The target is a cupin-superfamily mannose-6-phosphate isomerase from Chloroflexota: MSAYEESKIISKPWGQEQILVLGDRYVIKILTIFAGQGTSVQYHAYKDESVSLLSGEGTVLIYEDINVEPERIKLSHNNWVRLVPGRIHRMESNSGCQILEVSTPELDDVIRLVDPYSR

The starting design is a 67-residue minibinder: GVSLEEAREMLARLERNEDDNGGSFEELLELIAELAEGYDPDEDIEEFFSLVSEVVMLMIEVQRRQQ

This is the structural model for those sequences.
């Protein structure tokens, strides 16, 4: 069975996700983070993903412990940050950005530890 | 699915044809889908990421030209 090739845009409170490829082994997305916004502080139980910068300015925050200051990694083009299962992270942008995400296909595998938009 | 070498060659061909306007977004989407379907994780992971990044950047450029 060929990979399903449908471009889907999913709105998020911080921006949007565009699914470019939904494959059997890999999913490819573009994340748009609006200026001054960021994702939740979250991890994945099974999803193994890597992210890189496409445009703008963005930072990945990696937490060993959510009560301790995270490591901050400034994203750059064609430099990939791997977010293995269990790695607590947040992505944010001051001026807006697009981020390329390549991952395994567990689409709903998100565990949010701090979600500024739910309460 | 396609190999990394095949995908690189296909991208080069599409880059030569980008001046045709309007048709290349769907072709680039098909290329990235074939690349993702055919990729073997025991192959050169760095080349895979480079190809994905290059294809996506060109897709963005093609969309921008539709303005």
């Amino acid at each position: 069975m060929s990979a399903y090739e449908e471009s889907k845009i999913i709105s998020k409170p911080w921006g949007q996700e565009q699914i470019l490829v939904l494959g059997d082994r890999y999913v490819i997305k573009i994340l748009t983070i609006f200026a001054g916004q960021g994702t939740s502080v979250q991890y994945h139980a099974y999803k193994d993903e890597s992210v890189s910068l496409l445009s703008g300015e963005g930072t990945v925050l990696i937490y060993e412990d959510i009560n301790v200051e995270p490591e901050r990694i400034k994203l750059s083009h064609n430099n990939w940050v791997r977010l293995v299962p269990g790695r607590i992270h947040r992505m944010e942008s001051n001026s807006g950005c697009q981020i390329l995400e390549v991952s395994t296909p567990e689409l709903d595998d998100v565990i949010r530890l701090v979600d500024p938009y739910s309460r | 699915g396609v190999s990394l070498e095949e995908a690189r060659e296909m991208l080069a061909r599409l880059e030569r044809n980008e001046d045709d306007n309007g048709g290349s977004f769907e072709e680039l989407l098909e290329l990235i889908a074939e690349l993702a379907e055919g990729y073997d994780p025991d192959e050169d992971i760095e080349e895979f990421f480079s190809l994905v990044s290059e294809v996506v950047m060109l897709m963005i450029e093609v969309q921008r030209r539709q303005q």

The site on the target is a largely hydrophobic set of strand residues, including Leu20, Val21, Ile28, Ile30, Ser50, Leu54, Leu100 and Val102, together with loop residues Arg25, Tyr26, His77, Asn78 and Trp80. The binder meets it with its second and third helices and the loop between them. All structures and outcomes here are computed, and none has been tested by experiment. Each variant is compared with the baseline, the best design so far.

Let's talk about E37R with S53A. The pair is predicted to hurt binding. Binder Glu37, in helix 2, only grazes target Ser2, while binder Ser53, in helix 3, lightly touches target His77, Asn78 and Leu100. The variant has no reliable pose, and neither substitution can be singled out as the cause.

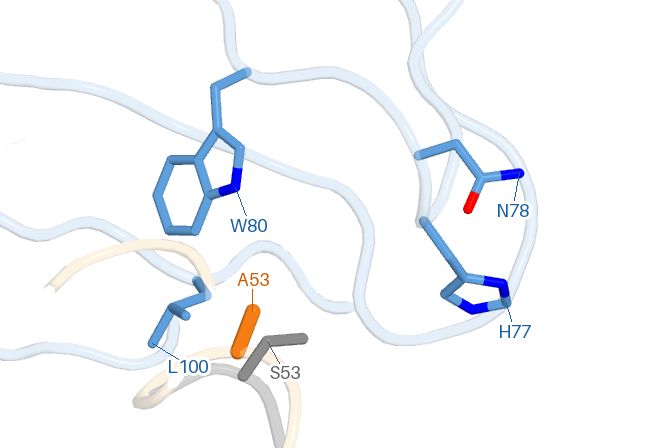
S53A near target His77, Asn78, Trp80 and Leu100, with the old side chain in gray, the new one in orange and target residues in blue. Dashes in these pictures mark polar contacts in a single prediction; only those that persist from model to model count as bonds in the text.

F49K is likely to benefit binding. In helix 3, Phe49 lies against target Ser50, Trp80 and Val102. Lysine gives up Val102 but keeps the others and hydrogen-bonds to target Ser50. Its long carbon chain and polar tip seem to suit this partly polar patch. Elsewhere, binder Pro41 gains contact with target Arg25 and binder Phe48 with target Tyr26, and the binder's own Ser50 hydrogen-bonds to target Asn78. Lys49 joins the baseline.

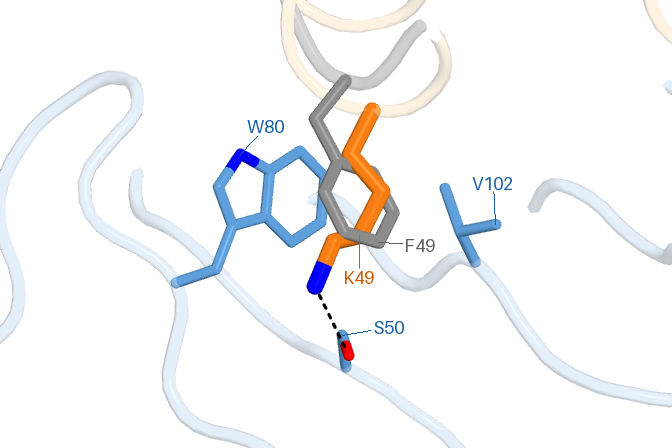
F49K with target Ser50, Trp80 and Val102.

For E26L with V56M, the predicted effect is strongly unfavorable. Binder Glu26, in helix 2, has no consistent target contact, whereas Val56, in helix 3, sits among target Leu20, Leu54 and Leu100. The variant cannot be placed with confidence. Methionine may be too long for that cluster, but E26L could also contribute.

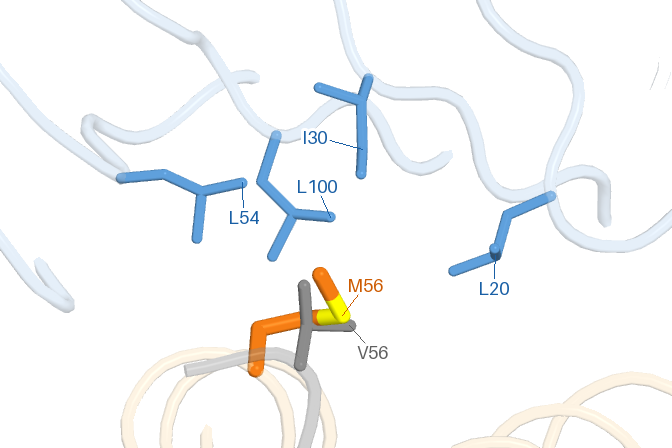
V56M with target Leu20, Ile30, Leu54 and Leu100.

A36W is expected to leave the design a much weaker binder. Ala36, in helix 2, just reaches target Val21 and Ile28, and with tryptophan no dependable pose emerges. A light contact need not mean spare room: the helix may lie too close to the target for a large ring.

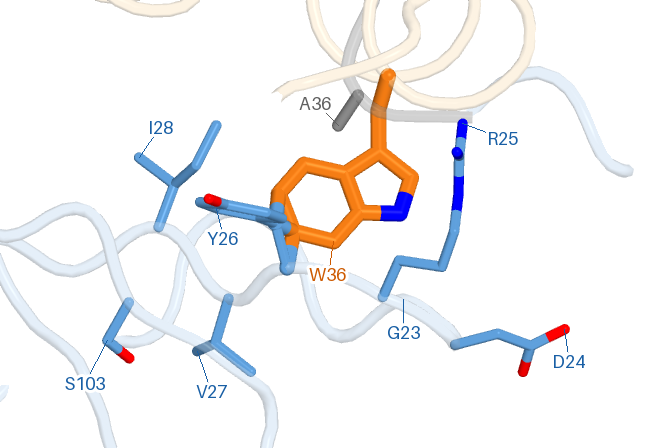
A36W beside target residues Gly23 through Ile28, and Ser103.

Variant K49V shows a large loss in predicted affinity. The baseline lysine hydrogen-bonds to target Ser50 and rests on Trp80, while the valine variant has no convincing pose. A short, branched side chain without a polar tip probably cannot replace those interactions.

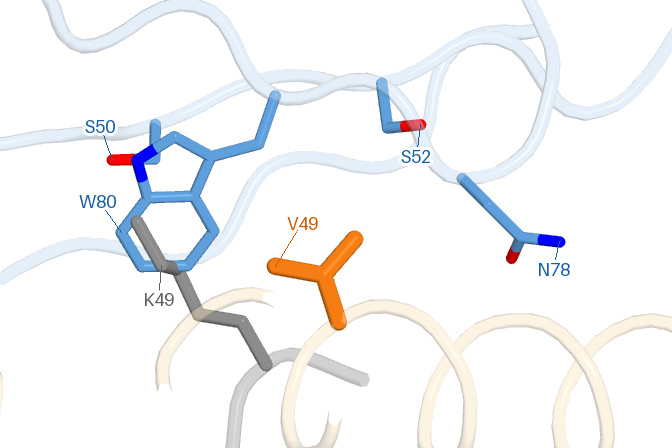
K49V with target Ser50, Ser52, Asn78 and Trp80.

Now consider P41M with M57W, which is modelled to hurt binding. In the binder's loop, Pro41 packs against target Arg25, but methionine only brushes Arg25 and Tyr26. In helix 3, Trp57 meets the same target residues as Met57, Leu54 and His77, so its bulk adds no new partner. Losing proline's contact or rigidity might explain the decline, though the two effects are not separated.

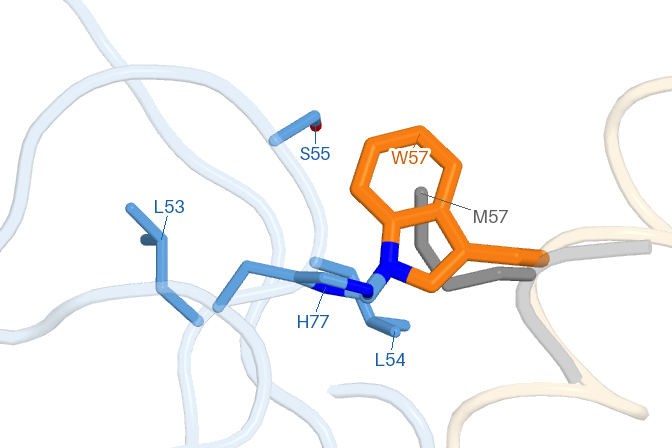
M57W with target Leu53, Leu54, Ser55 and His77.

A33G is likely to be about neutral for binding. Alanine and glycine at this helix 2 position both make only glancing contact with target Val21, so the methyl group appears to contribute little. The baseline keeps alanine.

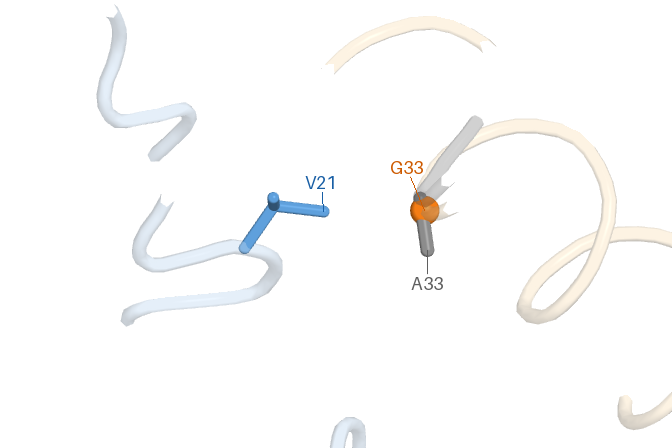
A33G beside target Val21.

For E30M, the computed effect on binding is roughly neutral. Glu30, in helix 2, skims target Ser2, and methionine finds no lasting partner. A hydrophobic side chain presumably gains little with nothing to bury against, and Glu30 stays.

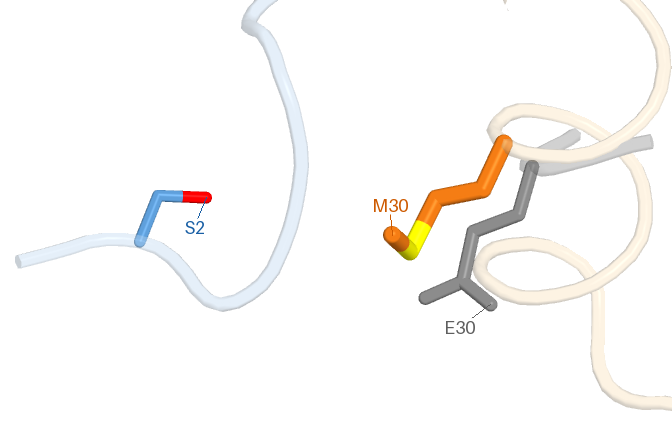
E30M near target Ser2.

V52L is predicted to make a much weaker binder. Val52, in helix 3, fits against target Ile28 and Leu100, and the leucine variant cannot be positioned reliably. Leucine is only one carbon larger and is also hydrophobic, which suggests that shape matters closely here.

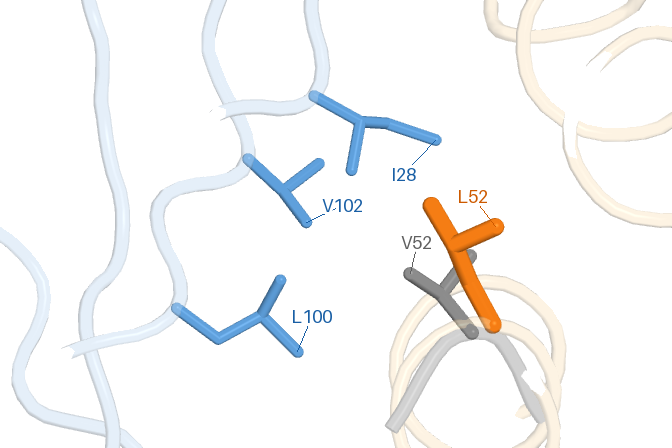
V52L, laid onto the earlier design's pose, with target Ile28, Leu100 and Val102.

Variant K49D with V52N gives a large loss in computed affinity, and its pose is uncertain. Aspartate is shorter than the lysine that reaches target Ser50 and Trp80, and opposite in charge. Asparagine puts a polar amide where valine meets target Ile28 and Leu100. Either mismatch could be responsible, or both.

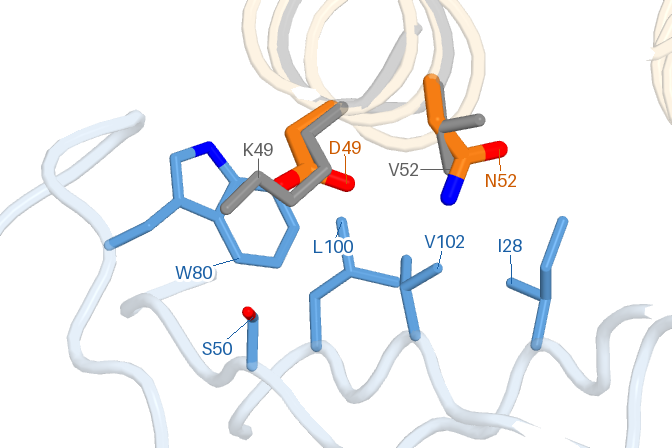
V52N and K49D, laid onto the earlier design's pose, with target Ile28, Ser50, Trp80, Leu100 and Val102.

Let's turn to A36M. It is predicted to hurt binding badly. As with tryptophan, replacing the alanine beside target Val21 and Ile28 leaves no trustworthy pose. Since a flexible chain also does poorly, the likeliest reading is that this position lacks space.

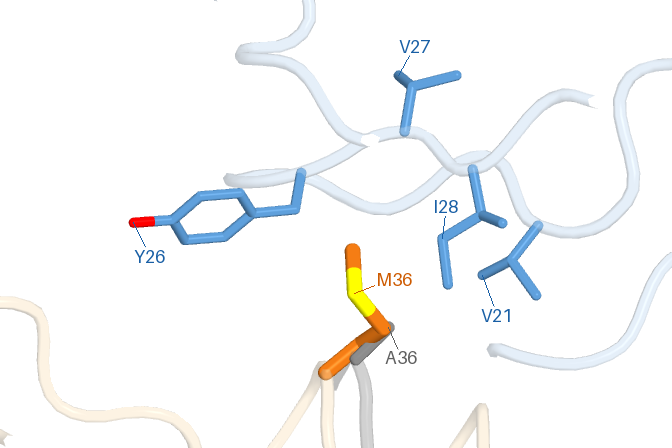
A36M with target Val21, Tyr26, Val27 and Ile28.

S53Y is likely to be highly beneficial for binding. In the baseline, binder Ser53 packs only against target Asn78. Tyrosine spreads across target Ser52, Leu53, Leu54, His77, Asn78, Trp80 and Leu100, and hydrogen-bonds to His77 and the backbone of Leu53. It appears to fill a hollow that serine leaves open, with a ring for the nonpolar surfaces and a hydroxyl for the polar groups. The gain comes even though binder Pro41, Val52 and Met57 lose contact with target Arg25, Leu100 and His77, respectively. Tyr53 is carried forward.

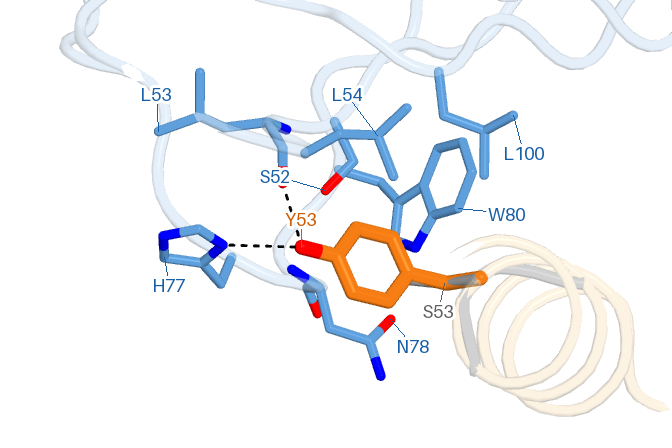
S53Y with target Ser52, Leu53, Leu54, His77, Asn78, Trp80 and Leu100.

For K49I, the predicted effect on binding is unfavorable. Isoleucine keeps target Trp80 and picks up Val102, while binder Ala33 settles against target Val21, but the packing and hydrogen bond with target Ser50 disappear. Phenylalanine, valine and isoleucine all trail lysine, which suggests that hydrophobic contact alone is not the best fit here.

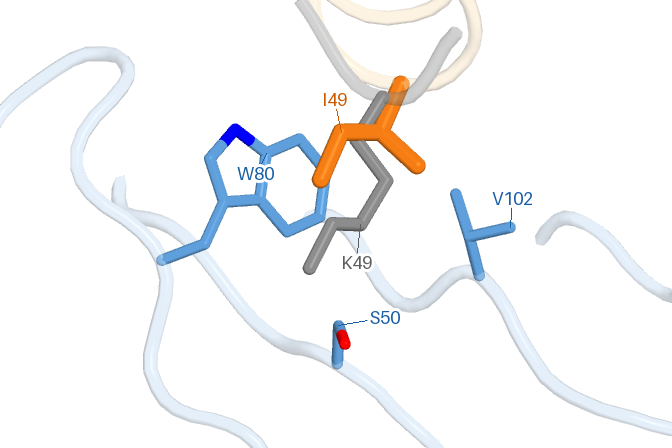
K49I with target Ser50, Trp80 and Val102.

F48N is expected to leave a far weaker binder. Phe48, in helix 3, leans on target Tyr26, whereas asparagine holds no steady contact and the pose shifts. Binder Lys49 loses target Ser50, and binder Val52 loses target Ile28. New contacts, from binder Ala36 to target Tyr26 and from binder Pro41 to target Asp48 and Arg82, do not compensate. The aromatic ring probably helps set the whole binder's orientation.

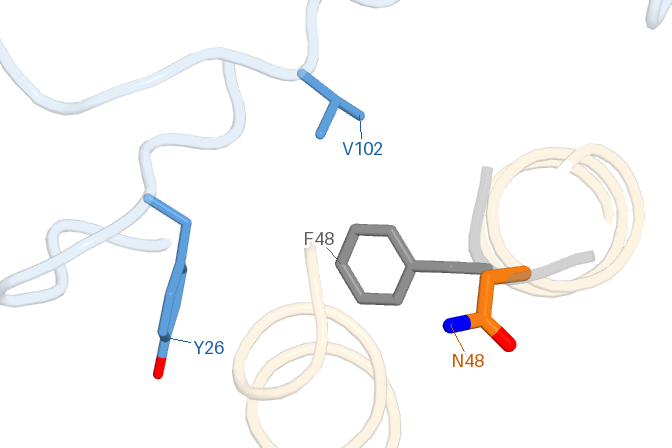
F48N with target Tyr26 and Val102.

Variant F25Q shows essentially no change in predicted affinity. Phe25, in helix 2, packs against target Tyr4, while glutamine merely brushes target Met1 and Ser2. This contact near the target's N-terminus seems dispensable, although the baseline retains Phe25.

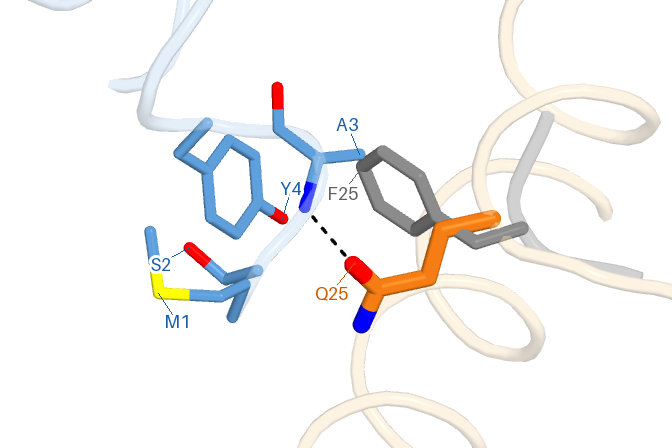
F25Q with target Met1, Ser2, Ala3 and Tyr4.

Let's look at A33T with Y39F. Together they are predicted to help binding. Threonine, like alanine, only grazes target Val21. In the binder's loop, Phe39 keeps tyrosine's packing against target Tyr26 and gains a hydrogen bond from its backbone to target Arg25. Binder Met59 also meets target Leu20, while binder Leu29 leaves target Tyr4. A small adjustment of the loop may be the reason, but neither substitution can take the credit alone. Both are kept.

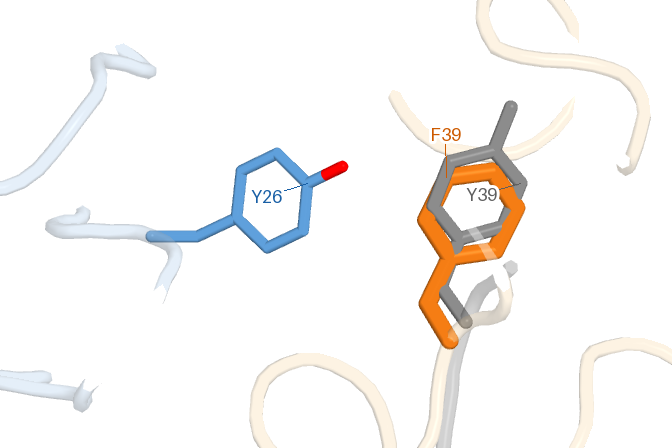
Y39F beside target Tyr26.

The best design overall carries A33T, Y39F, F49K and S53Y. It is predicted to bind far better than the starting design, with a confidently modelled interface.

Its sequence is: GVSLEEAREMLARLERNEDDNGGSFEELLELITELAEGFDPDEDIEEFKSLVYEVVMLMIEVQRRQQ

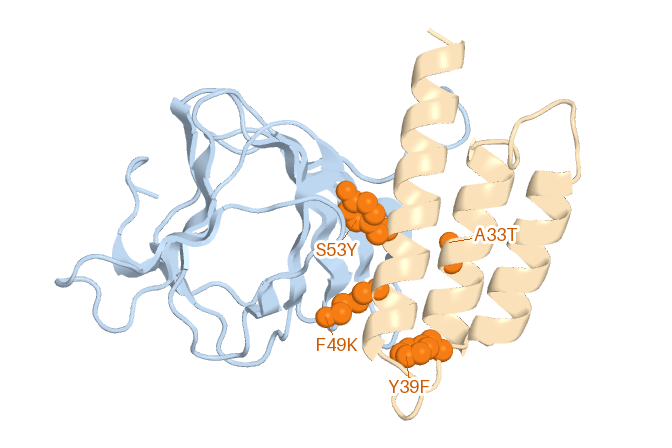
The whole final complex, with the target in pale blue, the binder in pale orange and the side chains that differ from the start as orange spheres.

For this target, the predictions favor an interface carried mainly by helix 3. Binder position 53 does best with tyrosine, which packs between target Leu54, Trp80 and Leu100 and hydrogen-bonds to His77 and the Leu53 backbone. Position 49 favors lysine, long enough to lie along target Trp80 and polar enough to bond with target Ser50. Position 48 favors an aromatic ring against target Tyr26. Compact valines at 52 and 56 suit the hydrophobic strands, though the evidence for 56 comes from a paired substitution.

Around this core, binder Leu29, Ile32, Met57, Met59 and Ile60 cover target Leu20, Val21, Ile28 and Leu54. Binder Phe39 rests on target Tyr26, the backbones of binder residues 37 and 39 hydrogen-bond to target Arg25, and binder Ser50 bonds to target Asn78. Positions 25, 30 and 33 tolerate the substitutions tried. The predictions argue against enlarging binder Ala36 or Val52, replacing Lys49 with a purely hydrophobic residue, or trading the ring of Phe48 for a small polar side chain.